Student: The target is the lipocalin-like domain-containing protein from Rufibacter: MKNKLLILLLMFLSFSCFDKEDAPTMLPEGTYTGIFMRSSPTADYTSANVTLTLEGNSFSGTSDTRKYPAIGKGTYKVEGDEITFDDQSFWTAEFDWSLILDGTFSISTANNQVILTKKRGDMIDVYRLTRQEEKL
The starting binder is a 91-residue minibinder: DDKRRRFVKFVKEESREHSRMFRKQVRRLMDARKVPPKRRRKIRRIMQILIEILQRIVQRLSKRNITQEEFLQILNRLVRIIFDFLARLIQ
The structures here are computed, and each binding label rests on interface scores from those predicted structures, not on measurement.

Student: Take the first variant, leucine in place of Glu17 on the binder's helix 1. What does it do?

Tutor: The edit is predicted to be neutral, so the parent stays as it is. Glu17 has no steady contact with the target, and Leu17 only grazes the target's Arg120. Exchanging a charge for a greasy side chain probably matters little where there is almost nothing to touch.

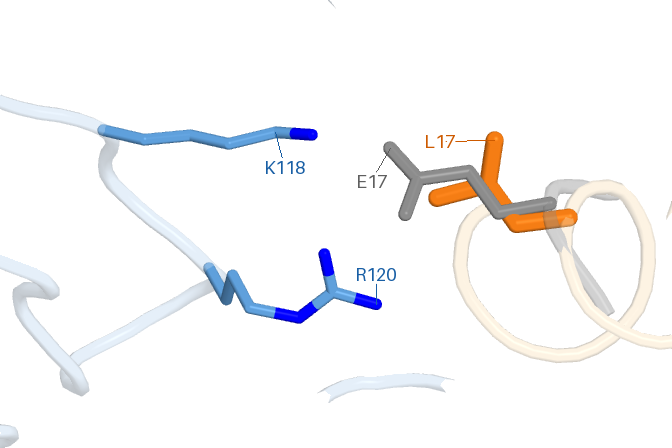
Leucine in place of Glu17 (old side chain gray, new one orange), with the target's Lys118 and Arg120 in blue. Throughout, dashed lines are the polar contacts of just the one model drawn; the discussion ignores those that don't recur across predictions.

Student: Next is lysine in place of Met21, also on helix 1. Met21 packs against the target's Trp97, Ile100 and Asp102. How does lysine fare?

Tutor: It is predicted to be beneficial, and Lys21 joins the parent. The lysine keeps all three packing contacts and adds a salt bridge with Asp102. The likely reason is charge: methionine offers nothing to that aspartate, while lysine pairs with it. The binder's Lys24 gives up its own salt bridge with Asp102 in the process.

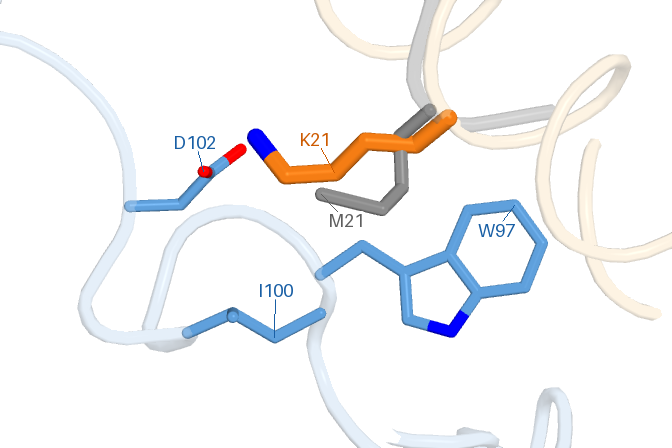
Lysine in place of Met21, shown with the target's Trp97, Ile100 and Asp102.

Student: The next variant carries two edits on helix 1: lysine in place of Glu14 and isoleucine in place of Leu29. What happens?

Tutor: Together they are predicted to be strongly deleterious, and the parent is unchanged. Glu14 forms a salt bridge with the target's Arg120, and Leu29 packs on Phe90. With both edits, neither new side chain is placed confidently. Lysine would bring a positive charge towards Arg120, a plausible cause, but this variant can't divide the blame between the two edits.

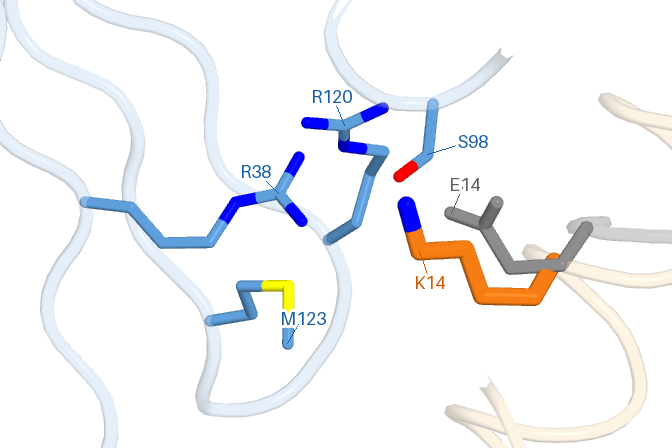
Lysine in place of Glu14, shown with the target's Arg38, Ser98, Arg120 and Met123.

Student: What about tyrosine in place of Phe10, near the start of helix 1?

Tutor: That edit is predicted to be beneficial, and Tyr10 is carried forward. Phe10 packs on the target's Arg120, Gly121 and Met123, and Tyr10 touches the same three residues. The contact list therefore doesn't explain the gain. Perhaps the added hydroxyl suits a site that is partly polar, while the aromatic ring is kept.

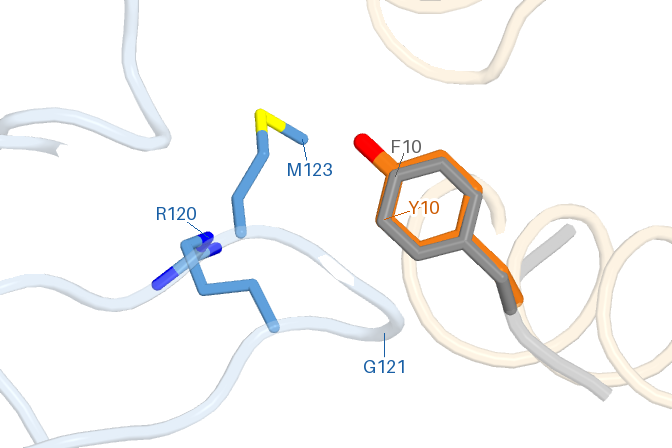
Tyrosine in place of Phe10, shown with the target's Arg120, Gly121 and Met123.

Student: Now Glu14 again, this time alone: glycine in its place. Does the position tolerate losing its side chain?

Tutor: No, the edit is predicted to be strongly deleterious, and the parent stays. Glycine has no side chain to reach the target, so the salt bridge with Arg120 disappears. Lys21 now sits close to Arg120, like charge near like charge, and Tyr10 loses its packing on Met123. Losing the negative charge is the simplest explanation, though glycine also tends to loosen a helix.

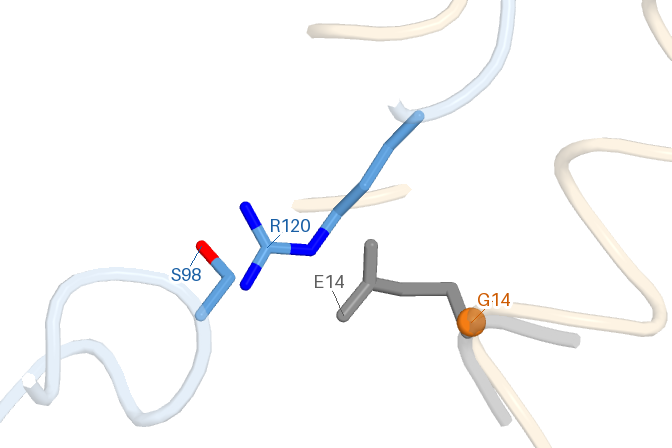
Glycine in place of Glu14, shown with the target's Ser98 and Arg120.

Student: Phe22, in the middle of helix 1, packs on the target's Trp97. What if leucine takes its place?

Tutor: Leucine is predicted to be deleterious here, so Phe22 remains. Leu22 still packs on Trp97, but it is smaller and has no aromatic ring, which probably makes a poorer partner for a tryptophan. Nearby, Arg28 loses its packing on Ser89 and Leu72 its packing on Met123.

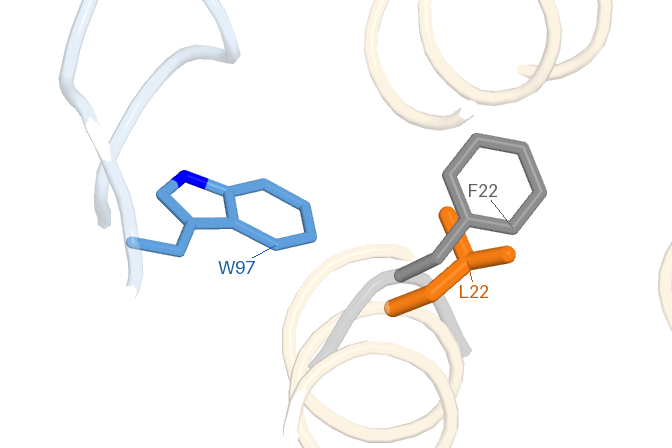
Leucine in place of Phe22, shown with the target's Trp97.

Student: Helix 3 also faces the target. Its Phe83 packs on Phe90, Ala93 and Trp97. How does tyrosine in place of Phe83 do?

Tutor: It is predicted to be deleterious, and the parent keeps Phe83. Tyr83 still packs on Ala93 and Trp97 but loses Phe90. The change is one hydroxyl, so the likely problem is a polar group in a greasy, aromatic patch. Lys21 also loses its salt bridge with Asp102 in this model.

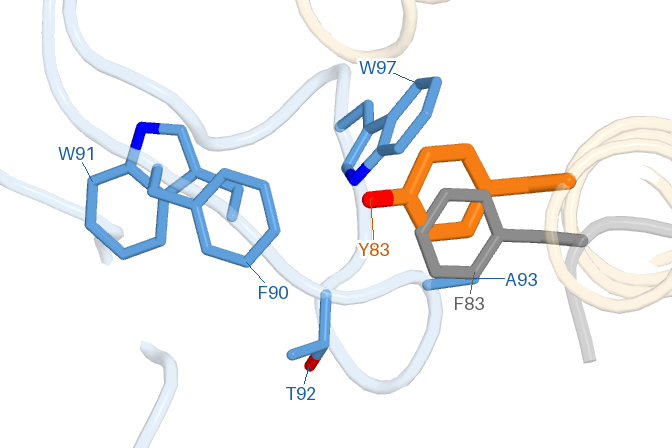
Tyrosine in place of Phe83, shown with the target's Phe90, Trp91, Thr92, Ala93 and Trp97.

Student: And isoleucine in place of Val79, one helical turn earlier, where valine packs on Trp97?

Tutor: The prediction is neutral, and the parent does not change. Ile79 packs on Trp97 just as Val79 does. The two side chains are both branched and hydrophobic, and the slightly larger one seems to gain nothing extra.

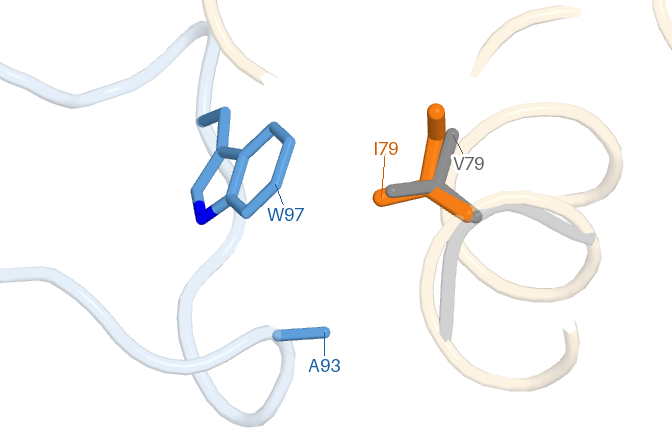
Isoleucine in place of Val79, shown with the target's Ala93 and Trp97.

Student: Back to Glu14. Aspartate in its place keeps the negative charge. Is that enough?

Tutor: Apparently not: the edit is predicted to be deleterious, though less severely than glycine, and Glu14 stays. Asp14 still forms the salt bridge with Arg120. Its side chain is shorter, however, and that may hold the pair less comfortably. Tyr10 again loses its packing on Met123.

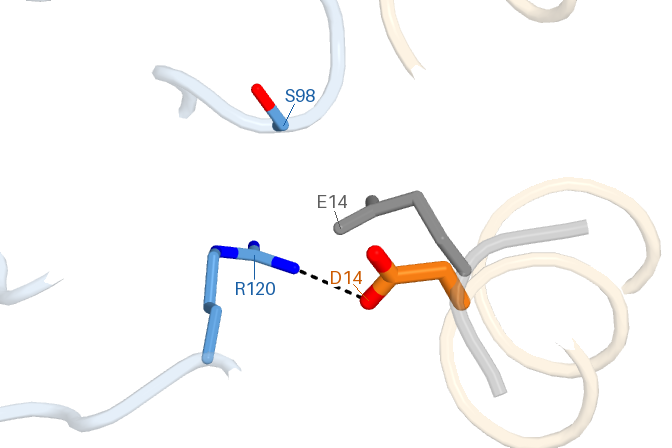
Aspartate in place of Glu14, shown with the target's Ser98 and Arg120.

Student: What about lysine in place of Tyr10, the residue packed on Arg120, Gly121 and Met123?

Tutor: Lysine is predicted to be strongly deleterious, so the parent holds on to Tyr10. Lys10 does gain a salt bridge with the target's Asp122, but it keeps only Gly121 of the old packing, and the binder's Arg6 loses its own salt bridge with Asp122. The new charge pair seems to replace an existing one at the cost of an aromatic ring.

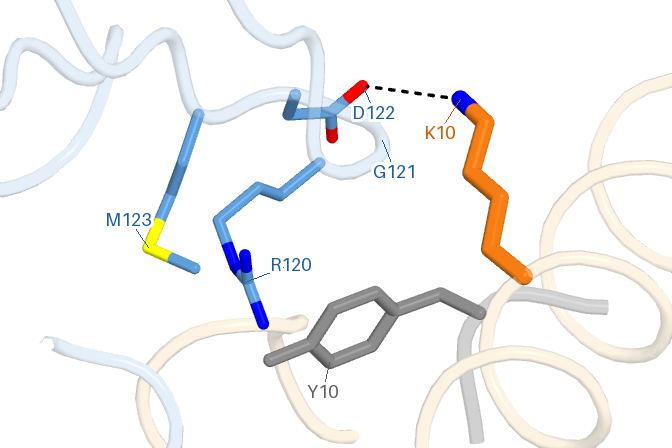
Lysine in place of Tyr10, shown with the target's Arg120, Gly121, Asp122 and Met123.

Student: The next variant has two edits: methionine in place of Ala32 on helix 1, and proline in place of Glu69 on helix 3. What is the result?

Tutor: As a pair they are predicted to be beneficial, and both enter the parent. Ala32 has no steady target contact, whereas Met32 packs on Phe90. Glu69 hydrogen-bonds to Ser40 and Thr42 and packs on Ala43 and Met123; Pro69 keeps only Ala43. The new hydrophobic contact at position 32 may drive the gain, but no variant tests either edit alone.

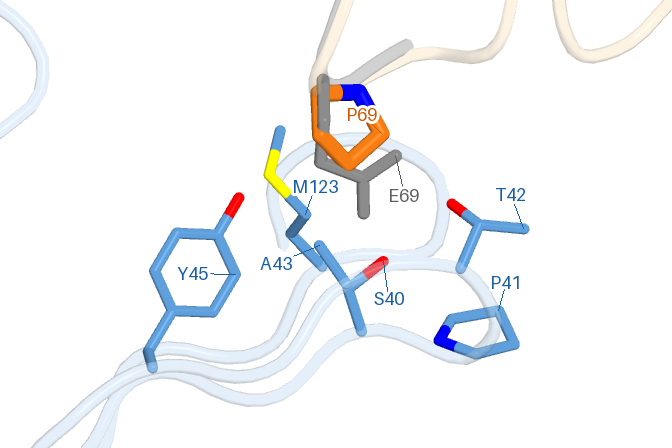
Proline in place of Glu69, shown with the target's Ser40, Pro41, Thr42, Ala43, Tyr45 and Met123.

Student: His18 on helix 1 packs on Trp97 and Ser98. What does methionine in its place do?

Tutor: This one is predicted to be neutral, and the parent is unaltered. Met18 keeps Trp97 and loses Ser98. Methionine's flexible, hydrophobic side chain can evidently stand in for histidine against the tryptophan in the model.

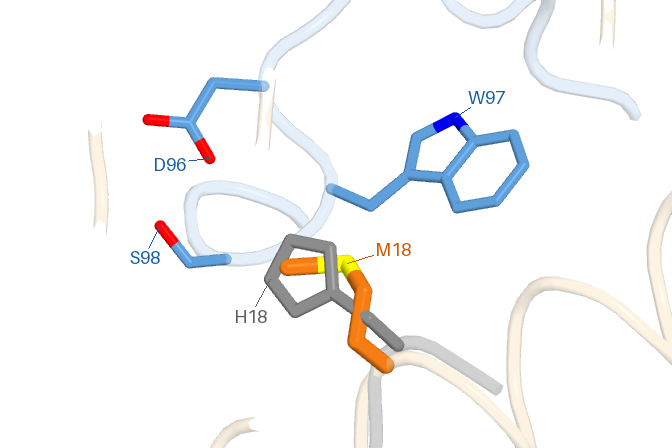
Methionine in place of His18, shown with the target's Asp96, Trp97 and Ser98.

Student: Next, leucine in place of Gln25. The glutamine packs on Phe90, Trp91 and Trp97, and hydrogen-bonds to the backbone of Trp91.

Tutor: The edit is predicted to be deleterious, and Gln25 stays. Leu25 packs on the same three residues but cannot make the hydrogen bond, which is the likeliest loss. Further away, Arg6 loses its salt bridge with Asp122.

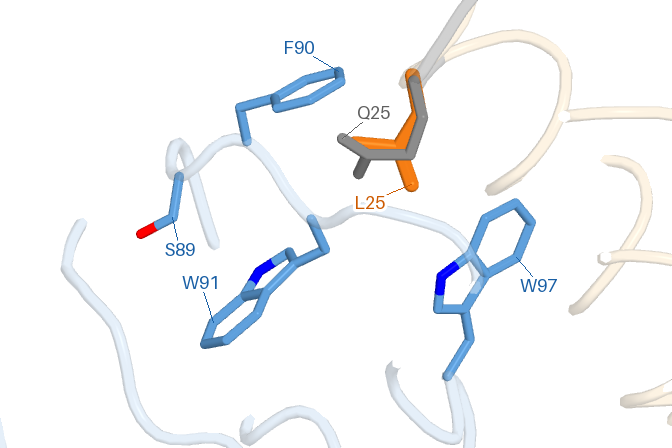
Leucine in place of Gln25, shown with the target's Ser89, Phe90, Trp91 and Trp97.

Student: Another double: asparagine in place of Arg28 on helix 1 and alanine in place of Leu72 on helix 3. How do they fare?

Tutor: The pair is predicted to be strongly deleterious, so neither edit is kept. Arg28 has a salt bridge with Asp87, hydrogen bonds to the backbone of Asp87 and Ser89, and packing on Gln88, Ser89 and Phe90; Asn28 retains only the hydrogen bond to Ser89. Leu72 packs on Ser98 and Met123, and Ala72 has no steady contact. Both replacements are smaller and reach less, but their shares can't be separated here.

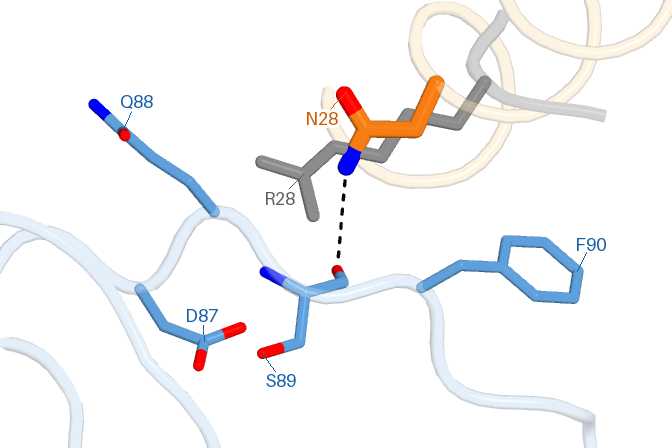
Asparagine in place of Arg28, shown with the target's Asp87, Gln88, Ser89 and Phe90.

Student: Arg20, on helix 1, forms a salt bridge with the target's Asp102. Does lysine in its place matter?

Tutor: It is predicted to be neutral, and the parent keeps Arg20. Lys20 makes no steady contact, so a salt bridge is lost. Perhaps that costs little because Lys21 still pairs with Asp102.

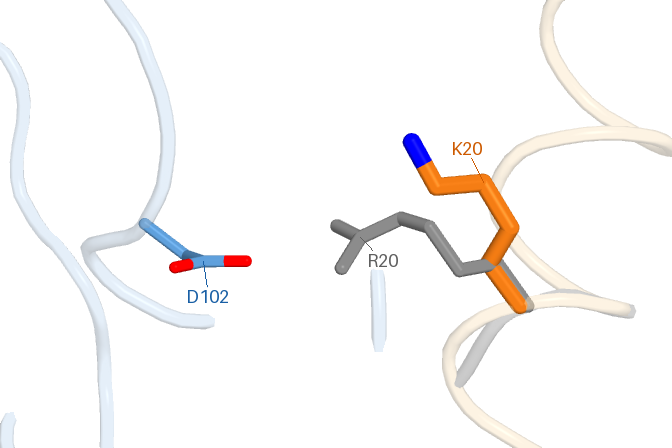
Lysine in place of Arg20, shown with the target's Asp102.

Student: Now Leu72 by itself, with phenylalanine in its place. Is a larger hydrophobic residue acceptable?

Tutor: It is predicted to be strongly deleterious, and Leu72 remains. Phe72 still packs on Ser98 and Met123, so its own contacts don't show the problem. Its neighbours hint at one: Tyr10 loses Met123, His18 loses Trp97, and Arg6 loses its salt bridge with Asp122. The bulkier ring may be crowding the interface.

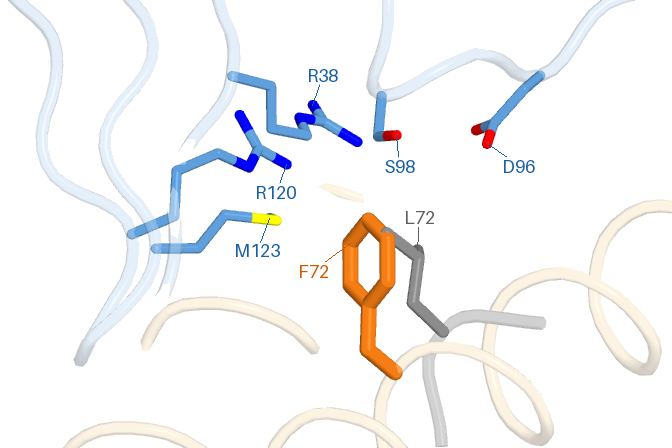
Phenylalanine in place of Leu72, shown with the target's Arg38, Asp96, Ser98, Arg120 and Met123.

Student: What about arginine in place of Phe83, which in the current parent packs on Phe90, Thr92, Ala93 and Trp97?

Tutor: Arginine is predicted to be strongly deleterious, and Phe83 stays. Arg83 still packs on Phe90, Ala93 and Trp97, and even adds a hydrogen bond to the backbone of Trp91. That doesn't make up for placing a charge among hydrophobic residues, which is the probable cost.

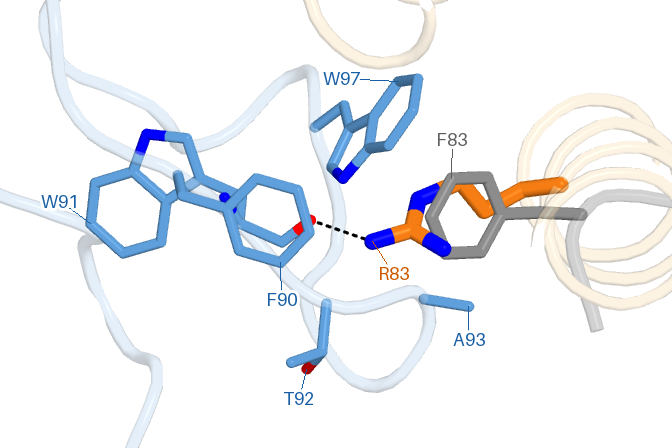
Arginine in place of Phe83, shown with the target's Phe90, Trp91, Thr92, Ala93 and Trp97.

Student: And Arg28 alone, with tyrosine in its place?

Tutor: The edit is predicted to be neutral, leaving the parent as it was. Tyr28 loses the salt bridge with Asp87 and both backbone hydrogen bonds, yet still packs on Gln88, Ser89 and Phe90. An aromatic ring against Phe90 may offset the lost polar contacts.

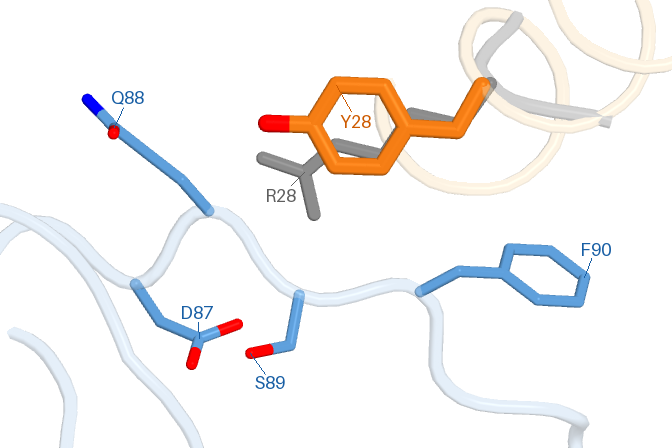
Tyrosine in place of Arg28, shown with the target's Asp87, Gln88, Ser89 and Phe90.

Student: Then a variant with tryptophan in place of Gln25 and isoleucine in place of Leu29, both on helix 1. What is predicted?

Tutor: The combination is predicted to be strongly deleterious, and the parent stands. Trp25 packs on Trp91, Trp97 and Ile100, but loses Phe90 and the hydrogen bond to the backbone of Trp91. Ile29 packs on Phe90 just as Leu29 does. The bulk of tryptophan is a reasonable suspect, though the two edits are not tested apart.

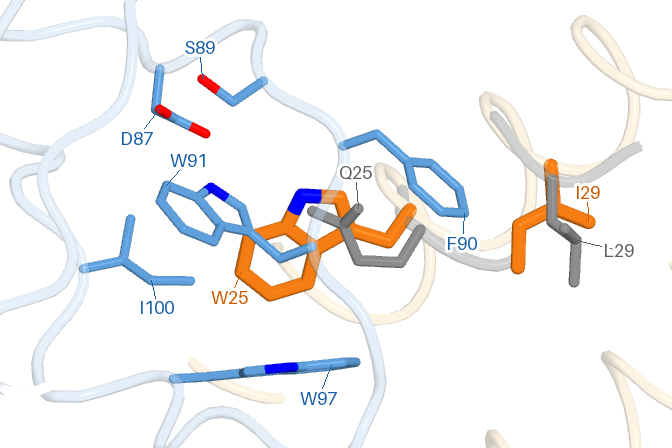
Tryptophan in place of Gln25 and isoleucine in place of Leu29, shown with the target's Asp87, Ser89, Phe90, Trp91, Trp97 and Ile100.

Student: Which design comes out best overall?

Tutor: The best is the parent carrying Tyr10, Lys21, Met32 and Pro69, and it is predicted to be strongly improved over the start.
Its sequence: DDKRRRFVKYVKEESREHSRKFRKQVRRLMDMRKVPPKRRRKIRRIMQILIEILQRIVQRLSKRNITQPEFLQILNRLVRIIFDFLARLIQ

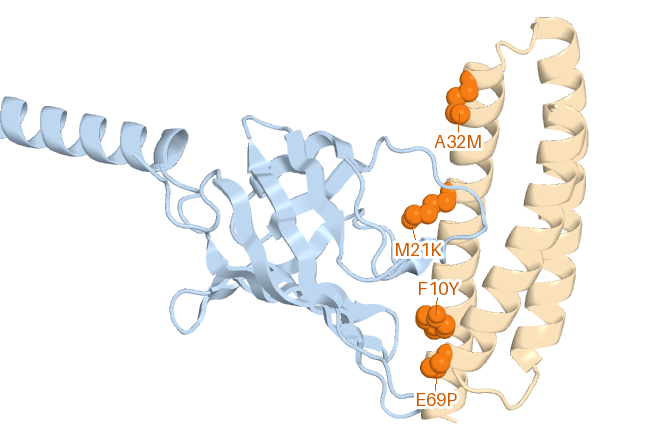
The whole final complex, with the target in pale blue, the binder in pale orange and the side chains that differ from the start as orange spheres.

Student: So what does this target want from a binder?

Tutor: The predictions favor a hydrophobic core around the target's Phe90 and Trp97, framed by matched charges. In the core, keep phenylalanine at 22 and 83; leucine at 22, and tyrosine or arginine at 83, all fare worse. Position 79 accepts valine or isoleucine, and 18 accepts histidine or methionine. Position 72 favors leucine: phenylalanine is strongly disfavored, and alanine fails only alongside another edit.

For charge, position 14 wants glutamate facing Arg120; aspartate, glycine and, in a double variant, lysine all do worse. Lysine at 21 suits Asp102, while Arg20 looks dispensable. Position 10 wants an aromatic ring, with tyrosine ahead of phenylalanine and lysine far behind. Position 25 favors glutamine, which combines packing with a hydrogen bond to the backbone of Trp91.

Position 28 accepts arginine or tyrosine, both of which pack on Phe90. Methionine at 32 and proline at 69 help as a pair, with their separate shares unknown, and isoleucine at 29 appears only in failing doubles, so its own effect is open. Above all, avoid putting positive charge at 10, 14 or 83, and don't assume that a kept contact, or a larger side chain, means a better predicted interface.